The target was an AIM24 biogenesis protein from Actinomycetes, possibly a single domain of it. Its binding site lay across several strands and their neighboring loops, including a stretch near the C terminus. The binder was a helical miniprotein of 79 residues.

Target sequence: MTVDAAPDRSDPLVVPNSQHHVGLSIRGQLTVLFSDGETLDCADVKGLSAVRSAQDFTTLPDGRPQIAVTRLMTHFHSNETGLLIQQNPARPNLGILTGLQQGGAEALLPADVVFEQYLIISLRGRLYLNLDPLLMEAKAITTFPPVGTTFLSRTPTTFYDVTELEGGLHATEPGSAKPRLALASTSVCGSHVTHEIDVPTD

Starting binder sequence: MINVDFVMDHLDYYTVRQLALLLLEVETRDDLKRLVRAAYKNEKNRKALKKVRDKFRKKKEPKAQEVAEVIEEVFEENQ

In silico complex, binder last:
């Protein structure tokens, strides 16, 4: 079977219903760069996330479709290093999927995707958070949910010790605090769907 | 696959939706019960657990049934 060229066929491009959450088992790696020059490679990152898309797309001035996406949960760990990462619920969880070609819903894939992530890291008995978002990107993806797709961070993302921030976990500015570590070369892939199920909401 | 101790230390940060998704990924019934007991200590999370139980007891998936059962067991322990 080939993918239909017109959207009126029985095989439309499918974006997940906003009521359905797709849980993804995550595997990956990253490097922690400490402010004192130490590096810590976490080659055994594992975890899960949940993704979904908005219901409606918009059209960019150049005719390409664009739709908001979310990564509702980020829960990663490295047993070998003791690194733990979760999403910071006090900050927005934003993402954008942009189709590469002009068109409507049928042109939403292939797409470039970026997630802006705000994280809380637990490492060596301390908590850290980022104030500028970690940008996790994938190019020319052909499916959503993005199973088998590797997302990469291309630039290091700096993190601050929560105890040094005015406002603690709710901080939005560094004030006089200095970065204490950075995450570099983050690479994660959703290896398989763990659940495709509607779950309760607030 | 889920680090239960990490989740237990950060339970106040999860939405109802996120908690439901995490509970589905806990490997053993013992760890699931540990997590639900920890969540029960907080009123926001007790309300979330009720919503998860009510939704999941209607599902066919065995893991959802198990989660609902464990939540019910913890509620009964606290009468």
């Amino acid at each position: 079977m080939t993918v239909d060229a017109a959207p009126d066929r029985s095989d439309p491009l499918v974006v997940p219903n906003s009521q359905h959450h797709v849980g993804l088992s995550i595997r990956g790696q990253l490097t922690v760069l400490f402010s004192d020059g130490e590096t810590l490679d976490c080659a055994d990152v594992k975890g899960l996330s949940a993704v979904r898309s908005a219901q409606d797309f918009t059209t960019l001035p150049d005719g390409r479709p664009q739709i908001a996406v979310t990564r509702l949960m980020t829960h990663f760990h490295s047993n070998e290093t003791g690194l733990l990462i979760q999403q910071n619920p006090a900050r927005p969880n934003l993402g954008i999927l942009t189709g590469l070609q002009q068109g409507g819903a049928e042109a939403l894939l292939p797409a470039d995707v970026v997630f802006e992530q705000y994280l809380i890291i637990s490492l060596r008995g301390r908590l850290y958070l980022n104030l500028d978002p970690l940008l996790m990107e994938a190019k020319a993806i052909t499916t959503f949910p993005p199973v088998g797709t590797t997302f990469l961070s291309r630039t290091p993302t700096t993190f601050y010790d929560v105890t040094e921030l005015e406002g603690g976990l709710h901080a939005t500015e560094p004030g006089s605090a200095k970065p204490r570590l950075a995450l570099a070369s983050t690479s994660v892939c959703g290896s398989h769907v763990t659940h495709e199920i509607d779950v309760p909401t607030d | 696959m889920i680090n239960v101790d990490f989740v237990m230390d950060h339970l106040d940060y999860y939405t109802v939706r996120q908690l439901a998704l995490l509970l589905l990924e806990v490997e053993t019934r013992d760890d699931l019960k540990r997590l639900v007991r920890a969540a029960y200590k907080n009123e926001k999370n007790r309300k979330a657990l009720k919503k998860v139980r009510d939704k999941f007891r209607k599902k066919k998936e065995p893991k959802a049934q198990e989660v609902a059962e464990v939540i019910e067991e913890v509620f009964e322990e606290n009468q």

Every structure and every judgment of binding described here came from computation, not from experiment. Each round mutated the best design so far, called the reference, and was compared with it.

## Round 1: A20E

The mutation A20E was predicted to destabilize the complex and was discarded. Ala20, in binder helix 2, had rested against target Val199 and Pro200. The glutamate variant could not be placed reliably on the target. Probably a longer, charged side chain was a poor fit where a methyl group had met a nonpolar surface.

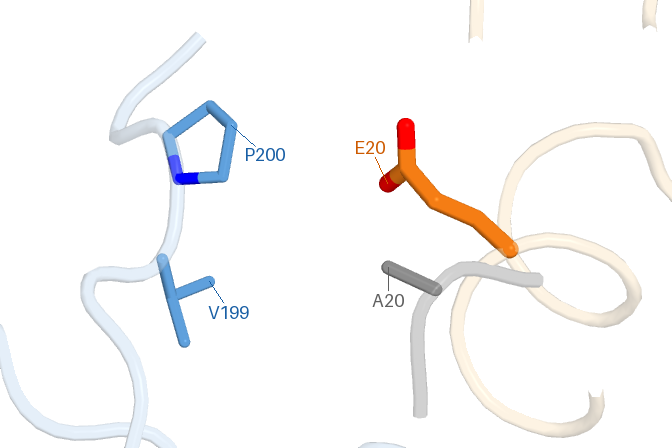
A20E beside target Val199 and Pro200, with the old side chain in gray, the new one in orange and target residues in blue. Here and below, any dashes link polar atoms that lie close in one sampled model; the text follows the consensus of the predictions, so the two can differ.

## Round 2: R17T

R17T outperformed the starting design in silico and gave the new reference. In binder helix 2, Arg17 had touched target His21, Leu72 and Val199, but its positive charge lay near that of target Arg52. Threonine kept the His21 and Val199 contacts and hydrogen-bonded to the backbone of target Pro200, while binder Met1 reached target His77. Both the new bond and relief of charge repulsion may have helped.

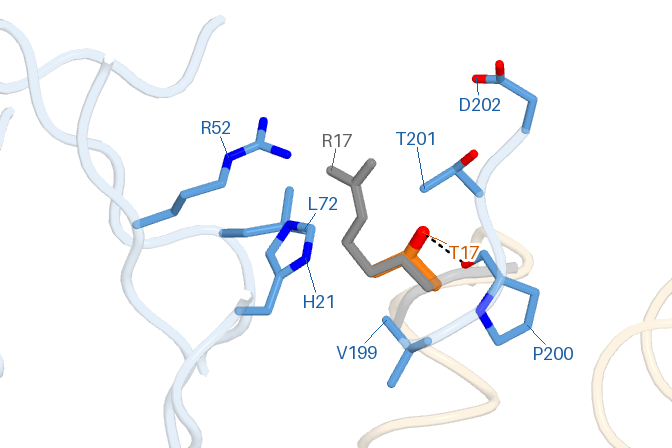
R17T with target His21, Arg52, Leu72, Val199 and Pro200.

## Round 3: Y13R

Y13R was predicted to be harmless but offered no gain, so the reference stood. Tyr13, in binder helix 1, had lain against target Pro89 and Leu169, which arginine only grazed. Binder Met1 lost its contact, while binder Lys55 gained target Asp198 and Val199. The aromatic ring seemed dispensable in this background.

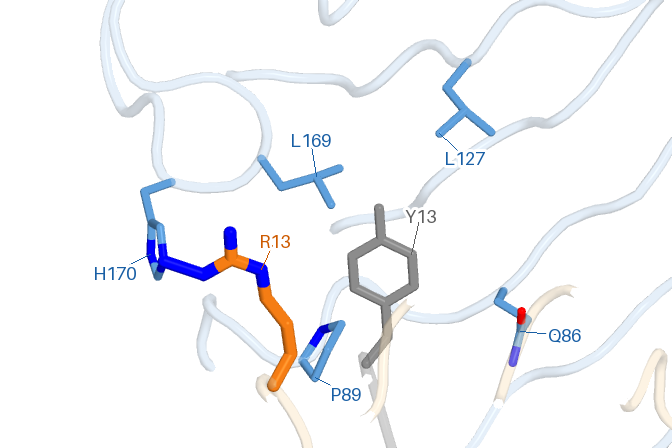
Y13R near target Pro89, Leu169 and His170.

## Round 4: K59H

K59H ranked level with the reference and was not adopted. Lys59, in a binder loop, had formed a salt bridge with target Asp198, whereas histidine leaned on target Ile197. Surface salt bridges often contribute little because water competes for both charges, which could explain the even exchange.

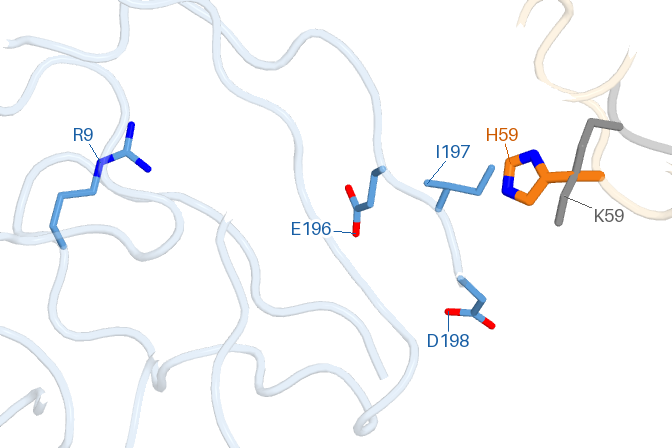
K59H beside target Ile197 and Asp198.

## Round 5: I2L

The ranking was essentially unchanged by I2L, and isoleucine stayed. At this binder loop position, both side chains contacted target Leu48 and His75, as might be expected of two hydrophobic isomers. Additional contacts by binder Lys55 brought no evident benefit.

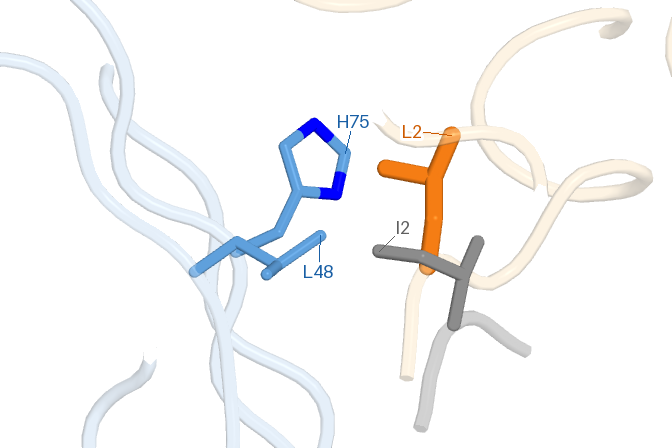
I2L with target Leu48 and His75.

## Round 6: V52S

V52S was neutral in silico and was set aside. Val52, in binder helix 4, had packed against target Pro200, which the smaller, polar serine scarcely reached. Several contacts elsewhere also disappeared, and binder Lys55 gained target Val199. The valine apparently contributed little on its own.

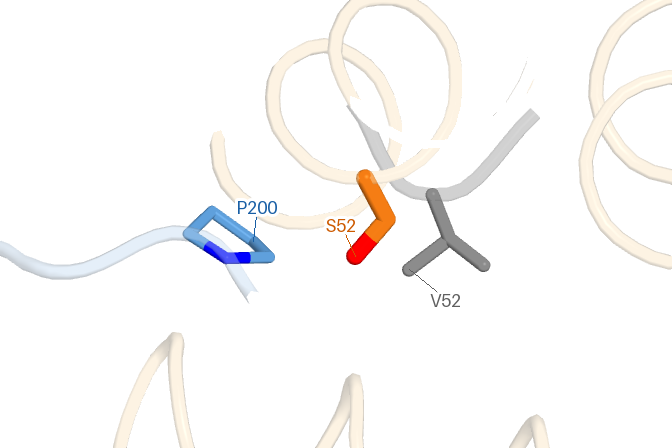
V52S next to target Pro200.

## Round 7: L21A + F56K

The pair L21A + F56K ranked far worse and was rejected. Leu21, in binder helix 2, had contacted target Ala50 and Met73, while Phe56, in helix 4, had covered target Ile197 and Val199. No dependable binding geometry emerged for the variant. Shrinking one hydrophobic side chain and making the other charged plausibly disrupted the nonpolar packing, but the two effects could not be separated.

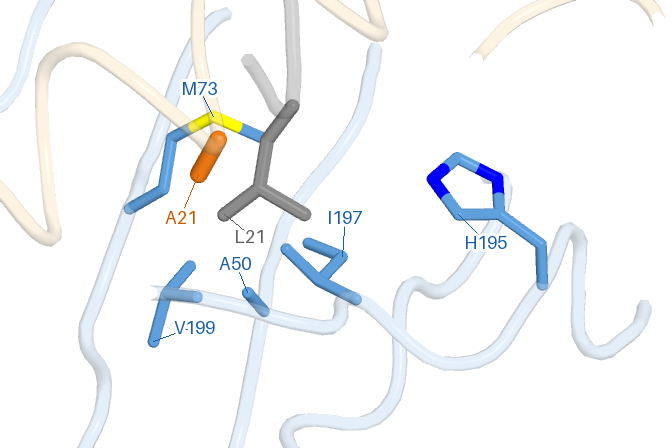
L21A with target Ala50, Met73, Ile197 and Val199.

## Round 8: N3S

N3S made no appreciable difference to the ranking, so asparagine remained. Asn3, in the binder's N-terminal loop, had touched target Leu84; serine only brushed that residue and target His75. A small polar side chain buries little hydrophobic surface, so there was probably little to lose.

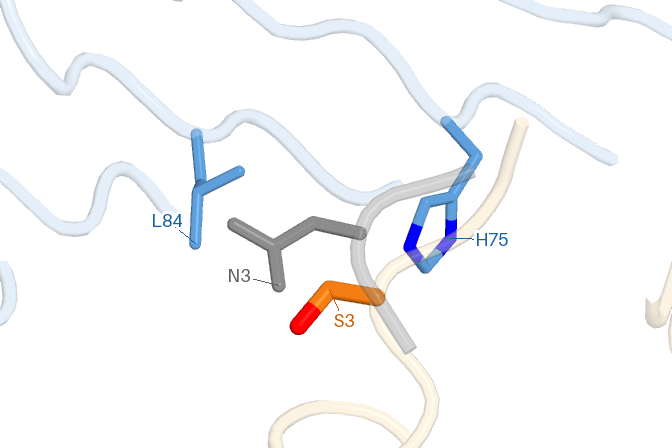
N3S near target His75 and Leu84.

## Round 9: I2T + K59H

Together, I2T + K59H underperformed in silico, and the reference was kept. Binder Ile2 had contacted target Leu48 and His75, and binder Lys59 had paired with target Asp198; the variant's placement was uncertain. Because K59H alone had been neutral, suspicion fell on I2T or on the combination. The tolerance of leucine in round 5 was consistent with a preference for hydrophobic bulk at position 2.

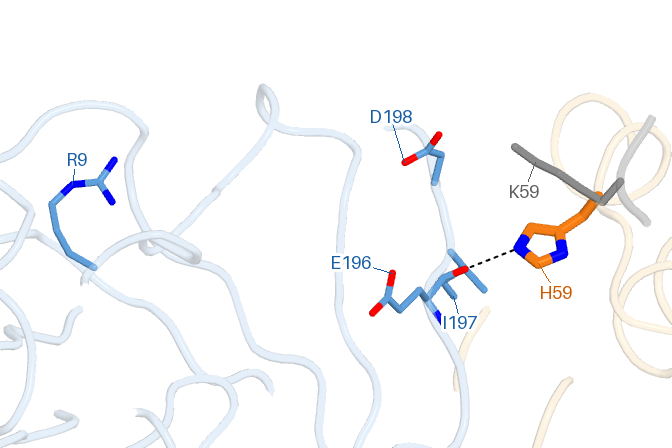
K59H, one of the paired mutations, beside target Ile197 and Asp198.

## Round 10: H10F

H10F was predicted to stabilize the complex greatly and joined R17T in the reference. His10, in binder helix 1, had made only glancing contact with target Leu127. Phenylalanine settled against target Gln86, Ile120, Leu127 and Leu169. This largely hydrophobic patch probably suited a nonpolar ring better than an imidazole, whose nitrogens are costly to bury without hydrogen-bond partners. Binder Phe6 and Glu25 also gained contacts, although Met1, Thr17 and Leu21 lost some.

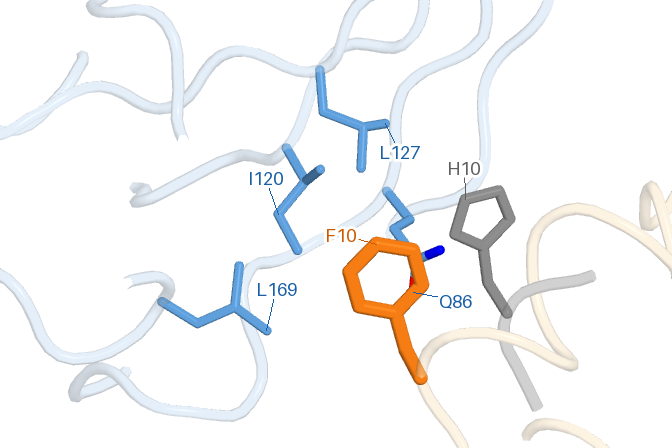
H10F among target Gln86, Ile120, Leu127 and Leu169.

## Round 11: Y14K + K59I

Y14K + K59I ranked worse and was dropped. Tyr14, in a binder loop, had hydrogen-bonded to target Gln86 and rested on target Pro89, and lysine hardly engaged either. At binder position 59, isoleucine retained contact with target Ile197 but gave up the salt bridge to target Asp198. Binder Leu24 also lost target His195. The earlier tolerance of K59H made the tyrosine the likelier loss, although neither mutation was tested alone.

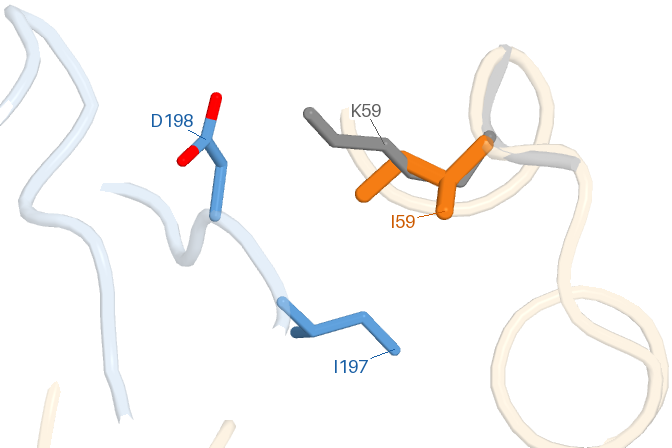
K59I with target Ile197 and Asp198.

## Round 12: V16A

With V16A, the design ranked about the same, and the reference held. Val16, in binder helix 2, had packed against target Pro200 and Asp202. Alanine lost that packing but preserved the hydrogen bond from its own backbone to Asp202. Neighboring binder Thr15 gained a hydrogen bond to the same aspartate, perhaps compensating.

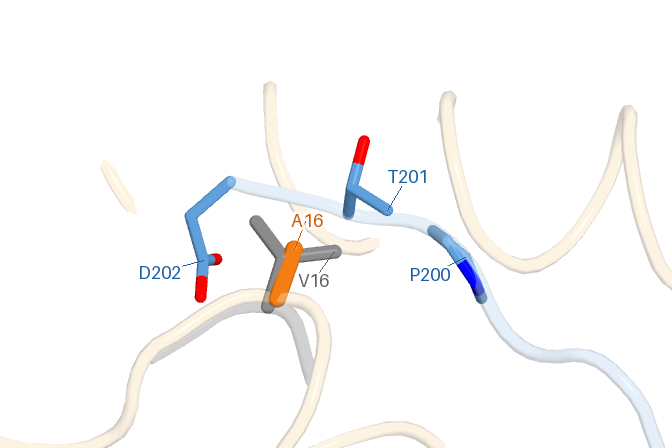
V16A beside target Pro200, Thr201 and Asp202.

## Round 13: V16S

V16S was predicted to be harmless, without earning a place in the reference. Serine kept the backbone hydrogen bond to target Asp202 and added one from its side chain, in place of valine's packing. Since all three residues tried here ranked alike, the side chain seemed to matter little.

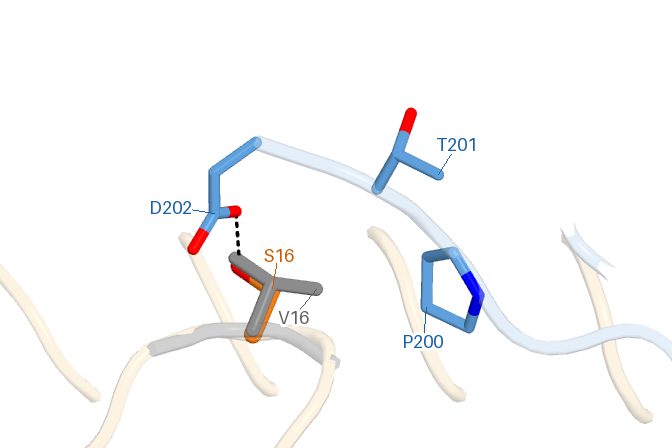
V16S beside target Pro200, Thr201 and Asp202.

## Round 14: F6R

F6R was predicted to be severely harmful, so phenylalanine was retained. From binder helix 1, Phe6 had spanned target Leu84, Ile85, Gln86, Ile120 and Ser122. Arginine left this strand surface and hydrogen-bonded to the backbone of target Gly82, while binder Glu25 and Val52 also lost contacts. The new polar bond apparently could not replace the broad packing of an aromatic ring.

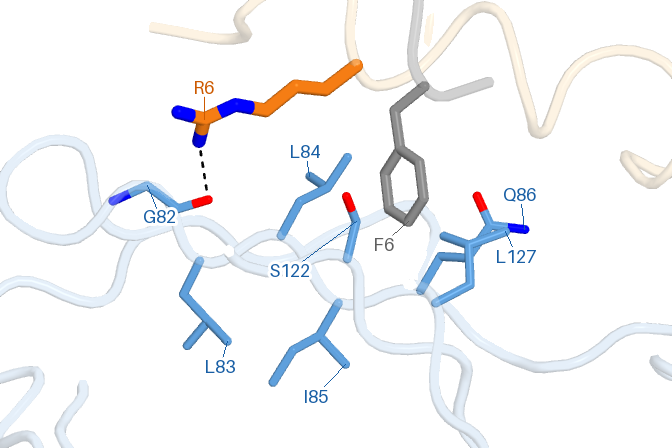
F6R with target Gly82, Leu84, Ile85, Gln86 and Ser122.

## Round 15: D9M + L24H

D9M + L24H ranked better, and both mutations were carried forward. Asp9, in binder helix 1, had lacked a steady partner, whereas methionine reached target Leu127, part of the patch under binder Phe10. In helix 2, His24 contacted target His195 and Ile197, as leucine had. Elsewhere, binder Glu25 lost a hydrogen bond to target Thr194, and binder Lys59 gained one to the backbone of target Asp198. Wider hydrophobic coverage was a plausible explanation, but neither mutation could be credited separately.

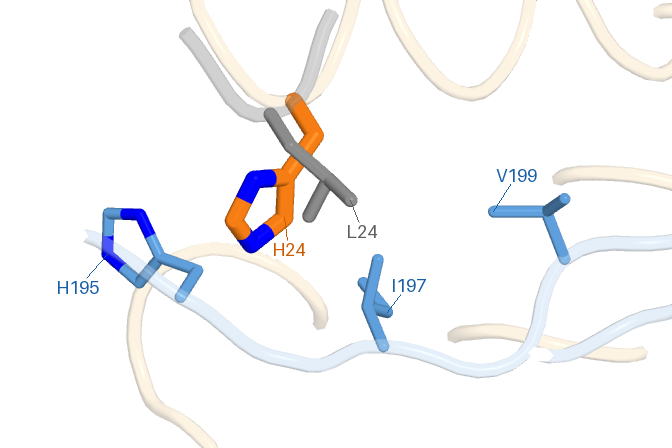
L24H near target His195, Ile197 and Val199.

## Round 16: K59S

K59S roughly matched the reference in silico and was not kept. Binder Lys59 had touched target Ile197 and hydrogen-bonded to the backbone of target Asp198; serine merely skimmed Ile197. As in round 4, the lysine's interactions appeared expendable.

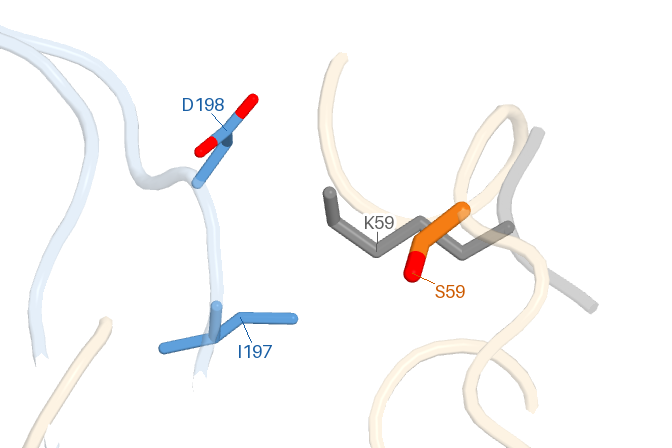
K59S with target Ile197 and Asp198.

## What the predictions favored

The best design was that of round 15, carrying D9M + H10F + R17T + L24H. It ranked far better than the start, and its interface was predicted with confidence.

Final binder sequence: MINVDFVMMFLDYYTVTQLALLLHEVETRDDLKRLVRAAYKNEKNRKALKKVRDKFRKKKEPKAQEVAEVIEEVFEENQ

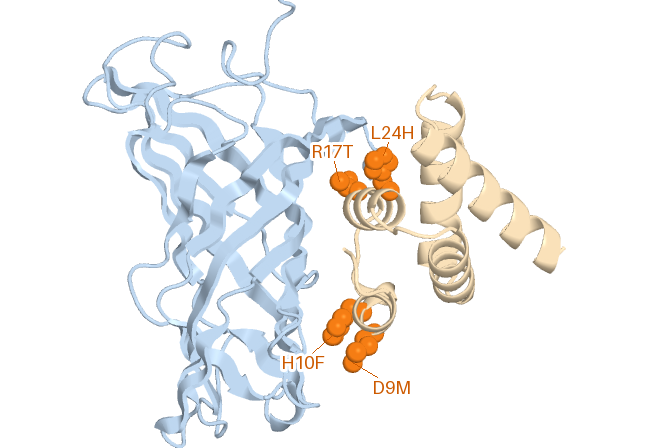
The whole final complex, with the target in pale blue, the binder in pale orange and side chains that differ from the start as orange spheres.

The predictions most clearly favored phenylalanine at binder positions 6 and 10, covering the target surface around Leu84, Gln86, Ile120 and Leu127. Binder Met9 extended that cover, although its predicted benefit was seen only together with His24. Facing target Val199 and Pro200, the preferred binder residues were small and uncharged: alanine at position 20 and a hydrogen-bonding threonine at 17. Paired mutations suggested, less directly, keeping hydrophobic bulk at binder positions 2, 21 and 56 and tyrosine at 14.

Binder positions 3, 13, 16, 52 and 59 tolerated the single mutations tried. The choices to avoid, according to the predictions, were charged side chains against nonpolar target surface, as at binder positions 6 and 20, a positive charge beside target Arg52, and the joint loss of binder Leu21 and Phe56.